# Designing a minibinder against RimI

The target was ribosomal protein S18 acetylase RimI, from Actinomycetes.

Target sequence: MSDQIIDVFKADRLDAAARLFVSVFNAEPWNDRWSEASVRARLADVVATPGFVGVALQAGQDLHGFAIGHTEQWFTGRHFLLQEMCVRTDLQRQGVGAALLDALEARLVDVEQIYLLTEQDGAARRGAAQRFYERCGFRAARRTGVMTKRIPPMP

Starting binder: MFKFIIRRGDSDSLRAVTLILRYGRGQVSEEELEEFLKELEKKSPEEAKEARKQNEEYMKELKELRQ

All structures and binding outcomes here came from computation, not measurement.

## Trial 1: Leu14Tyr

Leu14, in the binder's first helix, lay against target Gly95 and Val96. With Leu14Tyr, the binder was predicted to hold the target far more firmly. Tyrosine kept both contacts, reached target Leu57 and Gln94, and hydrogen-bonded to target Gln4. Its ring probably filled more space while its hydroxyl found a polar partner. Binder Thr18 also gained a hydrogen bond. This variant became the template, the design on which further replacements were made.

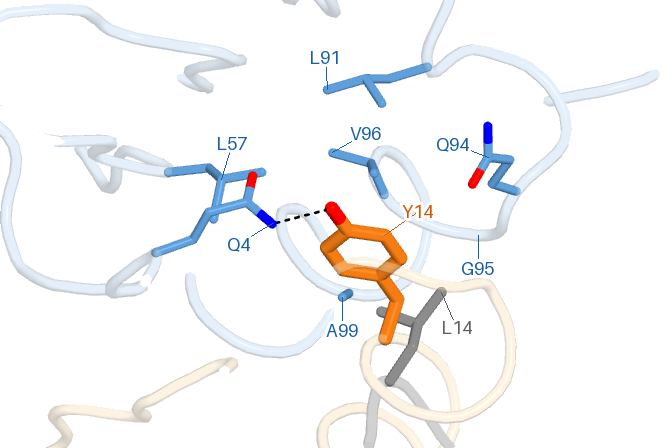
Leu14Tyr, with the old side chain gray, the new one orange, and target residues including Gln4, Leu57 and Val96 blue. Only one of the repeated predictions is pictured each time, with dashes for its possible hydrogen bonds; a bond that most other predictions lack is treated as absent in the text.

## Trial 2: Phe4Met

Phe4, in the binder's strand, made a backbone-to-backbone hydrogen bond with target Ile6. On replacement with methionine, predicted binding suffered. The bond survived, so the contacts did not explain the loss.

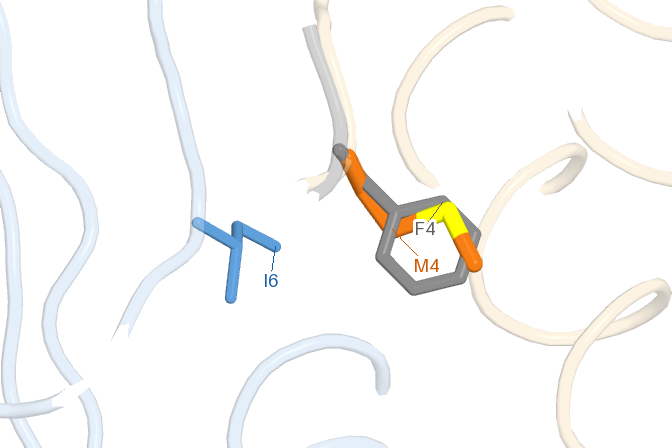
Phe4Met beside target Ile6.

## Trial 3: Phe4Val

The same Phe4, paired with target Ile6, next became valine. This variant lost much of its predicted affinity. Again the backbone bond remained. Together, the two trials suggested that side-chain size or aromatic character mattered here.

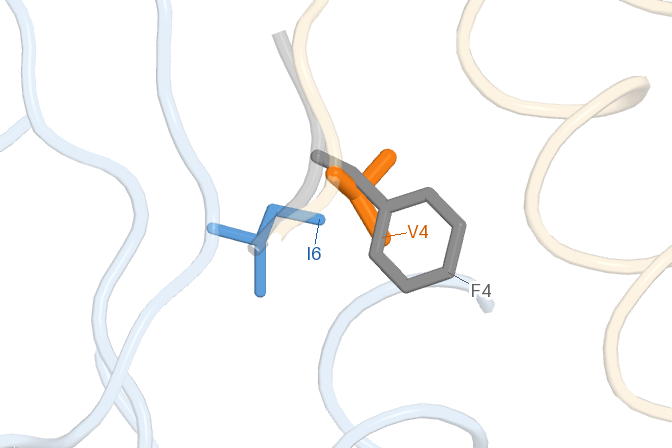
Phe4Val beside target Ile6.

## Trial 4: Ile6Lys

The binder's own Ile6, also in the strand, paired with the backbone of target Gln4 and rested against target Gln4 and Ile6. Here lysine sharply lowered computed binding. No reliable bound structure emerged, perhaps because a charge suited this partly nonpolar spot poorly.

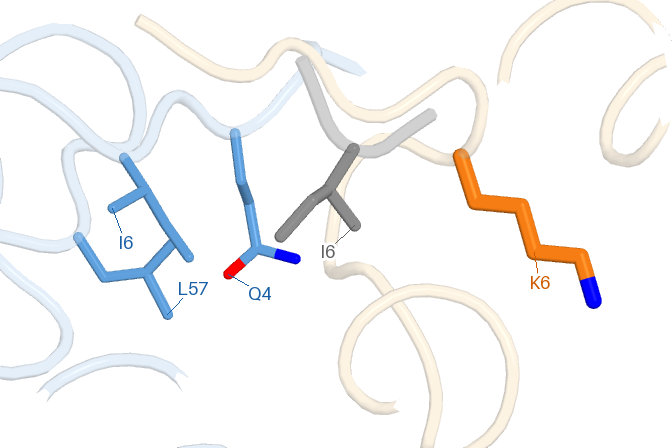
Ile6Lys laid onto the template's pose, near target Gln4, Ile6 and Leu57.

## Trial 5: Ser11Ala

Ser11, in the binder's first helix, touched target Gln94. With alanine there, the binder was expected to bind about as strongly. The contact persisted, suggesting that the hydroxyl was dispensable. The template kept serine.

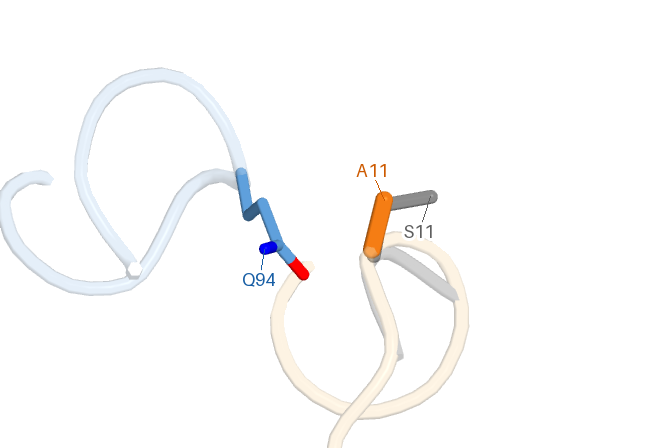
Ser11Ala beside target Gln94.

## Trial 6: Arg22Tyr

Arg22, further along that helix, leaned on target Asp102 and formed a salt bridge with it. The forecast for Arg22Tyr was much worse binding. The variant could not be placed with confidence, but losing the charge pair was a plausible cause.

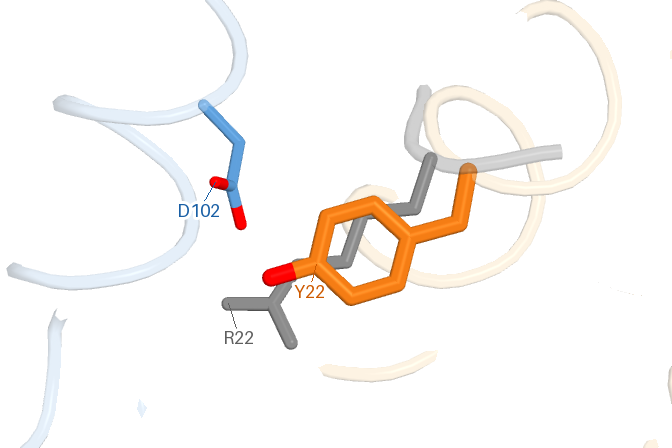
Arg22Tyr near target Asp102.

## Trial 7: Thr18Ser

Thr18, in the same binder helix, hydrogen-bonded to the backbone of target Ala99. With Thr18Ser, the modelled binder held the target more firmly. Serine retained that bond and added one to target Asp102. Removing the methyl group may have let the hydroxyl settle between both partners. Ser18 joined Tyr14 in the template.

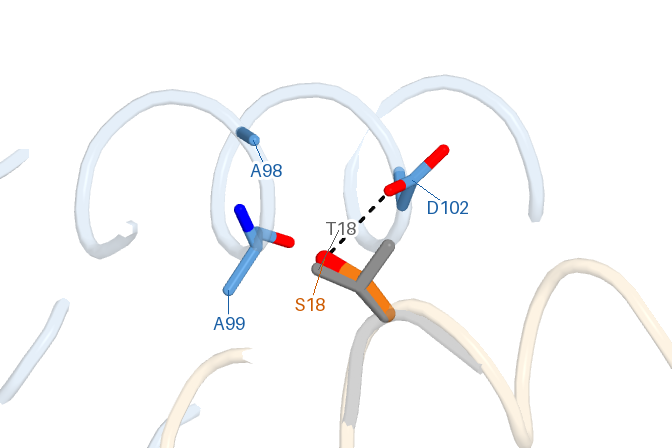
Thr18Ser among target Ala98, Ala99 and Asp102.

## Trial 8: Arg22Tyr

Binder Arg22, still salt-bridged to target Asp102, was replaced by tyrosine in the updated template. Predicted binding suffered heavily. Tyrosine touched and hydrogen-bonded to Asp102, but a neutral hydroxyl apparently could not stand in for a positive charge. Binder Ser18 and Arg25 also lost their hydrogen bonds to the target backbone.

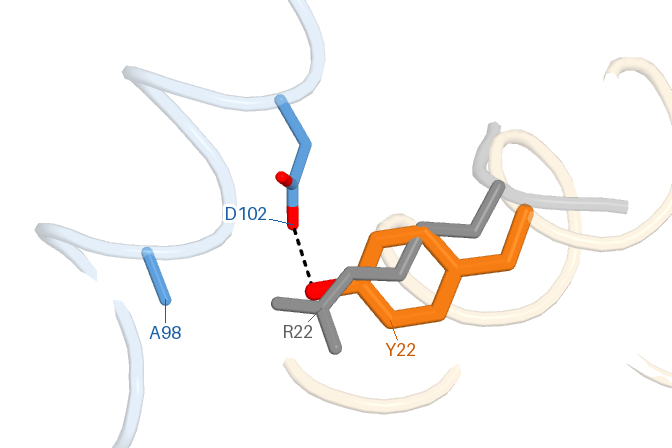
Arg22Tyr near target Ala98 and Asp102.

## Trial 9: Ile6Arg

Arginine replaced binder Ile6, which sat against target Gln4 and Ile6. The variant lost a great deal of computed affinity. Backbone pairing with Gln4 survived, but both packing contacts vanished, as did the salt bridge from binder Arg7 to target Asp3. As with lysine, a long charged chain seemed a poor substitute for a compact hydrophobic one.

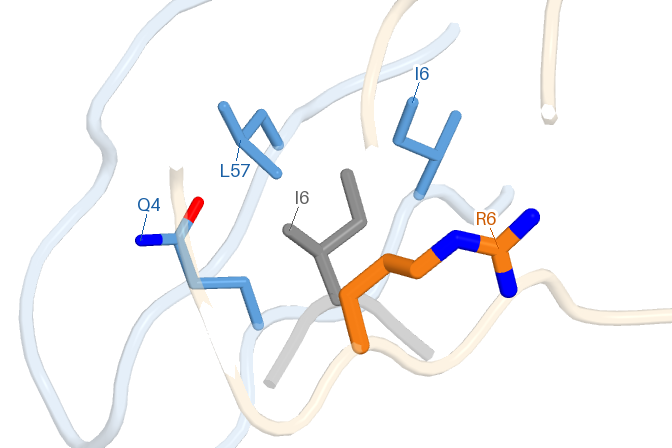
Ile6Arg near target Gln4, Ile6 and Leu57.

## Trial 10: Phe2Leu + Phe4Tyr + Tyr14Ser + Arg22Leu

In the template, loop residue Phe2 hydrogen-bonded through its backbone to target Arg107, and Phe4 paired with target Ile6. Tyr14 occupied the patch around target Leu57 and Val96, and Arg22 bridged to target Asp102. Here the four replacements greatly lowered predicted binding and left no dependable structure. Losing the Tyr14 ring and the Arg22 charge probably contributed, although no replacement was isolated.

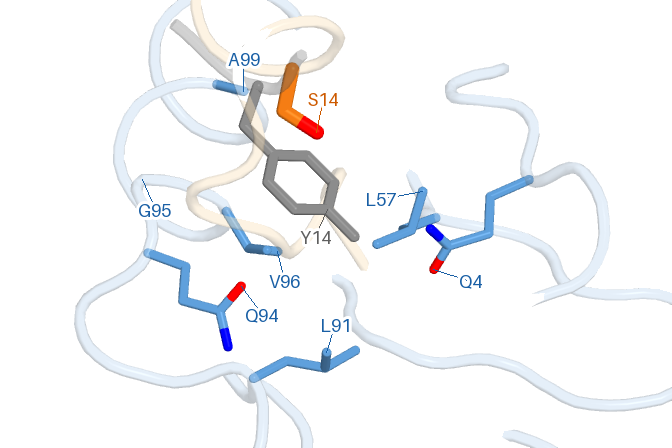
Tyr14Ser laid onto the template's pose, near target Gln4, Leu57 and Val96.

## Trial 11: Leu21Tyr

Leu21, in the binder's first helix, contacted target Asp102 and Ala103. Given tyrosine instead, the binder was expected to bind about as strongly. The ring kept both contacts and reached target Ala106, so there seemed to be spare room but little reward for filling it. The template retained leucine.

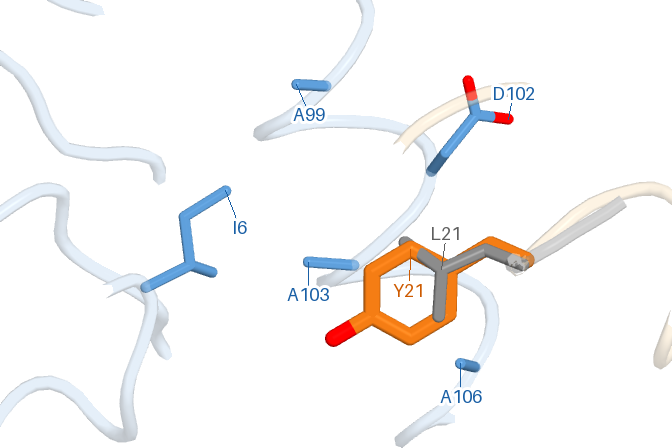
Leu21Tyr near target Asp102, Ala103 and Ala106.

## Trial 12: Arg25Leu

Binder Arg25, one helical turn on, formed salt bridges with target Asp102 and Glu105 and hydrogen-bonded to the Asp102 backbone. In short, the prediction for Arg25Leu was little change. Leucine lay against target Glu105 and Ala106, while binder Gln27 gained a hydrogen bond to Glu105. These contacts may have offset the lost bridges. The replacement was not carried forward.

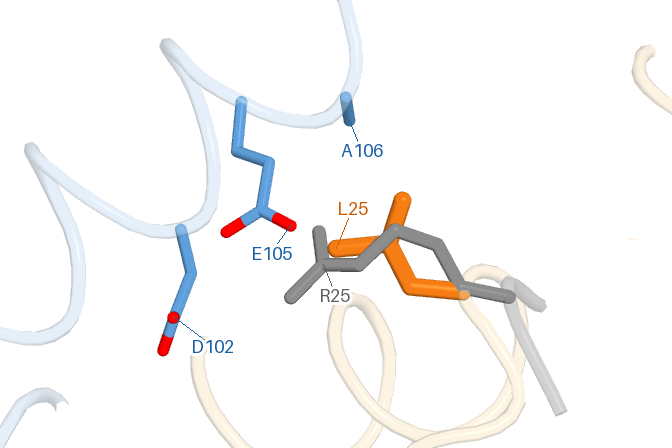
Arg25Leu near target Asp102, Glu105 and Ala106.

## Trial 13: Ser18Leu

Binder Ser18 hydrogen-bonded to target Ala99 and Asp102. With Ser18Leu, the binder was predicted to hold the target far less firmly, and its placement was uncertain. Leucine lacked a hydroxyl and was probably too bulky, consistent with the preference for serine over threonine.

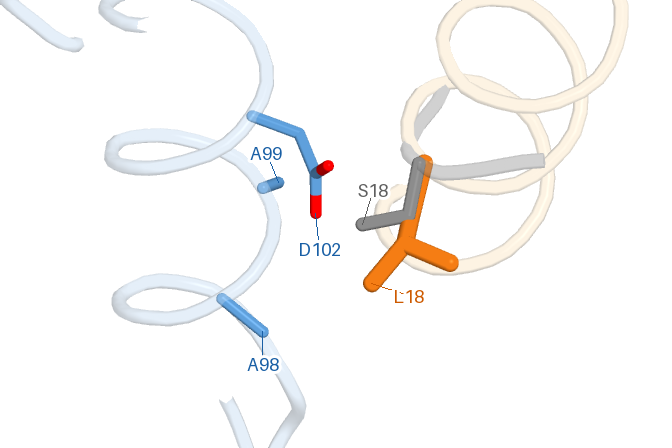
Ser18Leu near target Ala98, Ala99 and Asp102.

## Trial 14: Phe2Ser + Lys3Ile + Asp10Tyr + Arg25Asn

In the binder's loops, Phe2 bonded to target Arg107, Lys3 formed a salt bridge with target Asp7, and Asp10 grazed target Gln94. Helical Arg25 bridged to target Asp102 and Glu105. Under this combination, modelled binding suffered severely.

Ile3 touched target Ile5 and Asp7, Ser2 and Asn25 only brushed the target, and Tyr10 found no lasting partner. Binder Ile6 also lost contact with target Ile6. The accumulated losses may have been responsible, but their shares could not be separated.

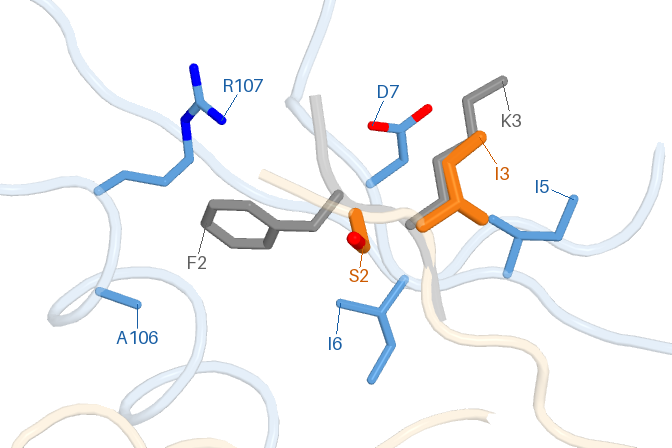
Lys3Ile and Phe2Ser near target Ile5, Ile6, Asp7 and Arg107.

## Trial 15: Tyr14Asn

Binder Tyr14 hydrogen-bonded to target Gln4 and covered target Leu57, Gln94, Gly95 and Val96. The Tyr14Asn variant lost predicted affinity. Asparagine bonded to the Gln94 backbone but packed only against Gly95, suggesting that a hydrogen bond could not replace the ring's broad surface.

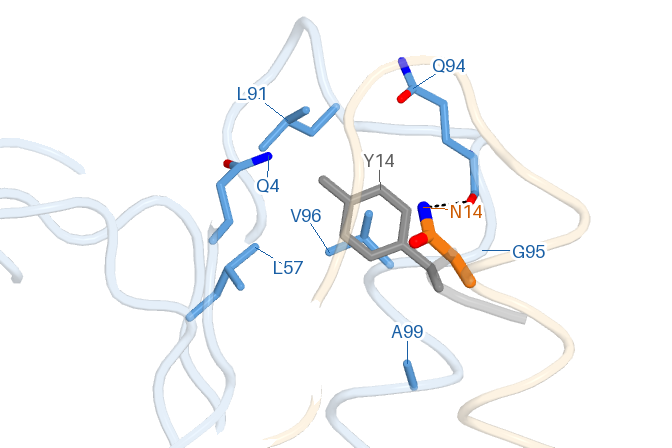
Tyr14Asn near target Gln4, Leu57, Gln94 and Gly95.

## Trial 16: Phe4Leu + Arg7Ile + Ser11Ala + Leu21Arg

Binder Phe4 paired with target Ile6, and loop residue Arg7 bridged to target Asp3. Ser11 touched target Gln94, and Leu21 met target Asp102 and Ala103. Here the replacements lowered computed binding steeply.

Leu4 gained packing against target Ile6, but Ile7 lost the salt bridge, Ala11 scarcely reached Gln94, and Arg21 traded target Ala103 for Ala106. Ser11Ala had been neutral alone in an earlier template, so the other three were likelier causes.

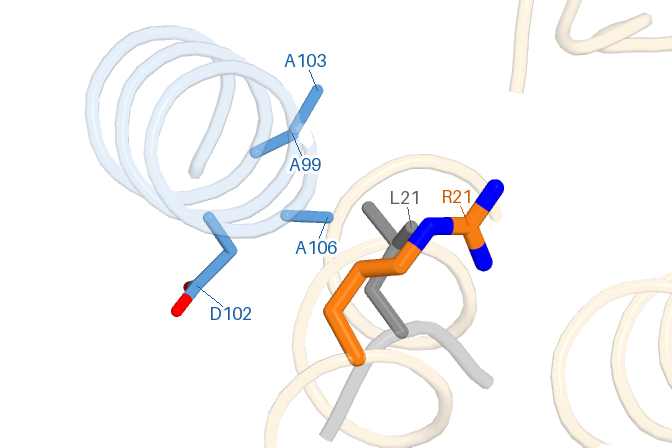
Leu21Arg near target Asp102, Ala103 and Ala106.

## Trial 17: Leu21Ile

Binder Leu21, resting on target Asp102 and Ala103, became its isomer isoleucine. So changed, the binder was expected to bind less strongly. Both contacts remained, while binder Arg25 lost its bonds to Asp102. Since Arg25Leu had been tolerated, that loss was an incomplete explanation. Branching next to the backbone may also have fitted the helix less well.

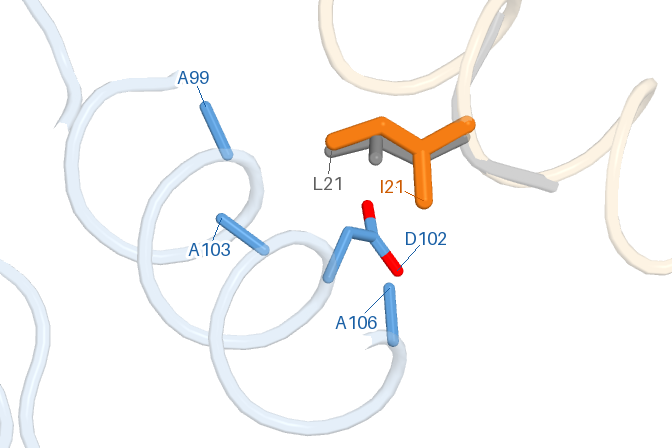
Leu21Ile near target Asp102, Ala103 and Ala106.

## Trial 18: Phe4Trp + Arg8Lys + Ser11Pro + Glu47Ala

Binder Phe4 paired with target Ile6, and Ser11 touched target Gln94. Neither Arg8, in a binder loop, nor Glu47, in its third helix, had a persistent target contact. With all four replacements, the binder was predicted to hold the target more firmly.

Trp4 kept the backbone bond and added packing against target Ile6. Pro11 still touched Gln94, Lys8 and Ala47 remained unengaged, and binder Val17 gained contact with target Ala99. A benefit from the larger ring would fit the earlier losses at position 4, but no trial isolated it. All four replacements entered the template.

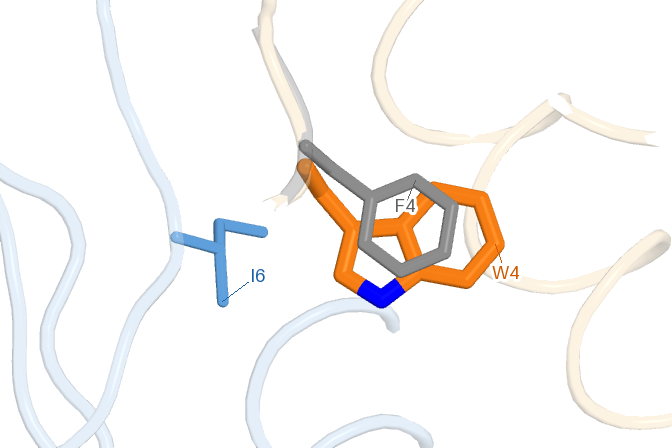
Phe4Trp beside target Ile6.

## The final design

The best design carried Phe4Trp + Arg8Lys + Ser11Pro + Leu14Tyr + Thr18Ser + Glu47Ala. It was predicted to bind far better than the starting binder, with a confidently modelled interface.

Final sequence: MFKWIIRKGDPDSYRAVSLILRYGRGQVSEEELEEFLKELEKKSPEAAKEARKQNEEYMKELKELRQ

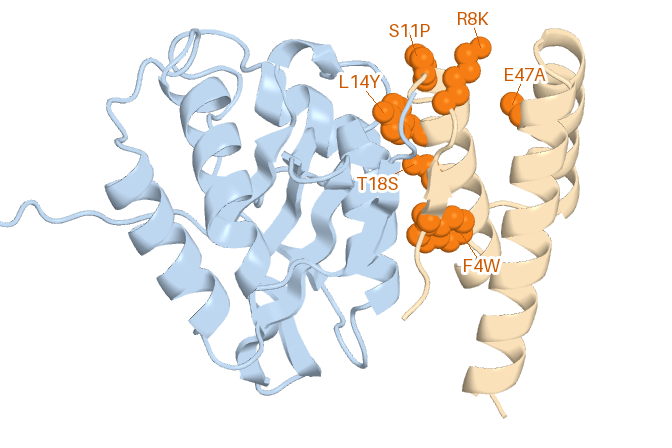
The final complex, with the target pale blue, the binder pale orange, and side chains that differ from the start as orange spheres.

## What this target wanted from a binder

The predictions favored a binder strand paired with target Gln4 and Ile6, alongside a helix covering the target from Gln94 to Glu105. On the strand, they favored a large aromatic residue at position 4 and hydrophobic isoleucine at position 6. Flanking Lys3 and Arg7 met target Asp7 and Asp3, although neither was tested alone.

On the binder helix, the predictions favored tyrosine at position 14 for broad packing plus a hydrogen bond, a small hydroxyl-bearing serine at 18, and positively charged arginine at 22, the last two sharing target Asp102. Position 21 accepted leucine or tyrosine, and positions 11 and 25 allowed some variation.

The predictions argued against smaller nonaromatic residues at binder positions 4 and 14, positive charge at 6, bulk at 18, isoleucine at 21, and giving up the salt bridge at 22.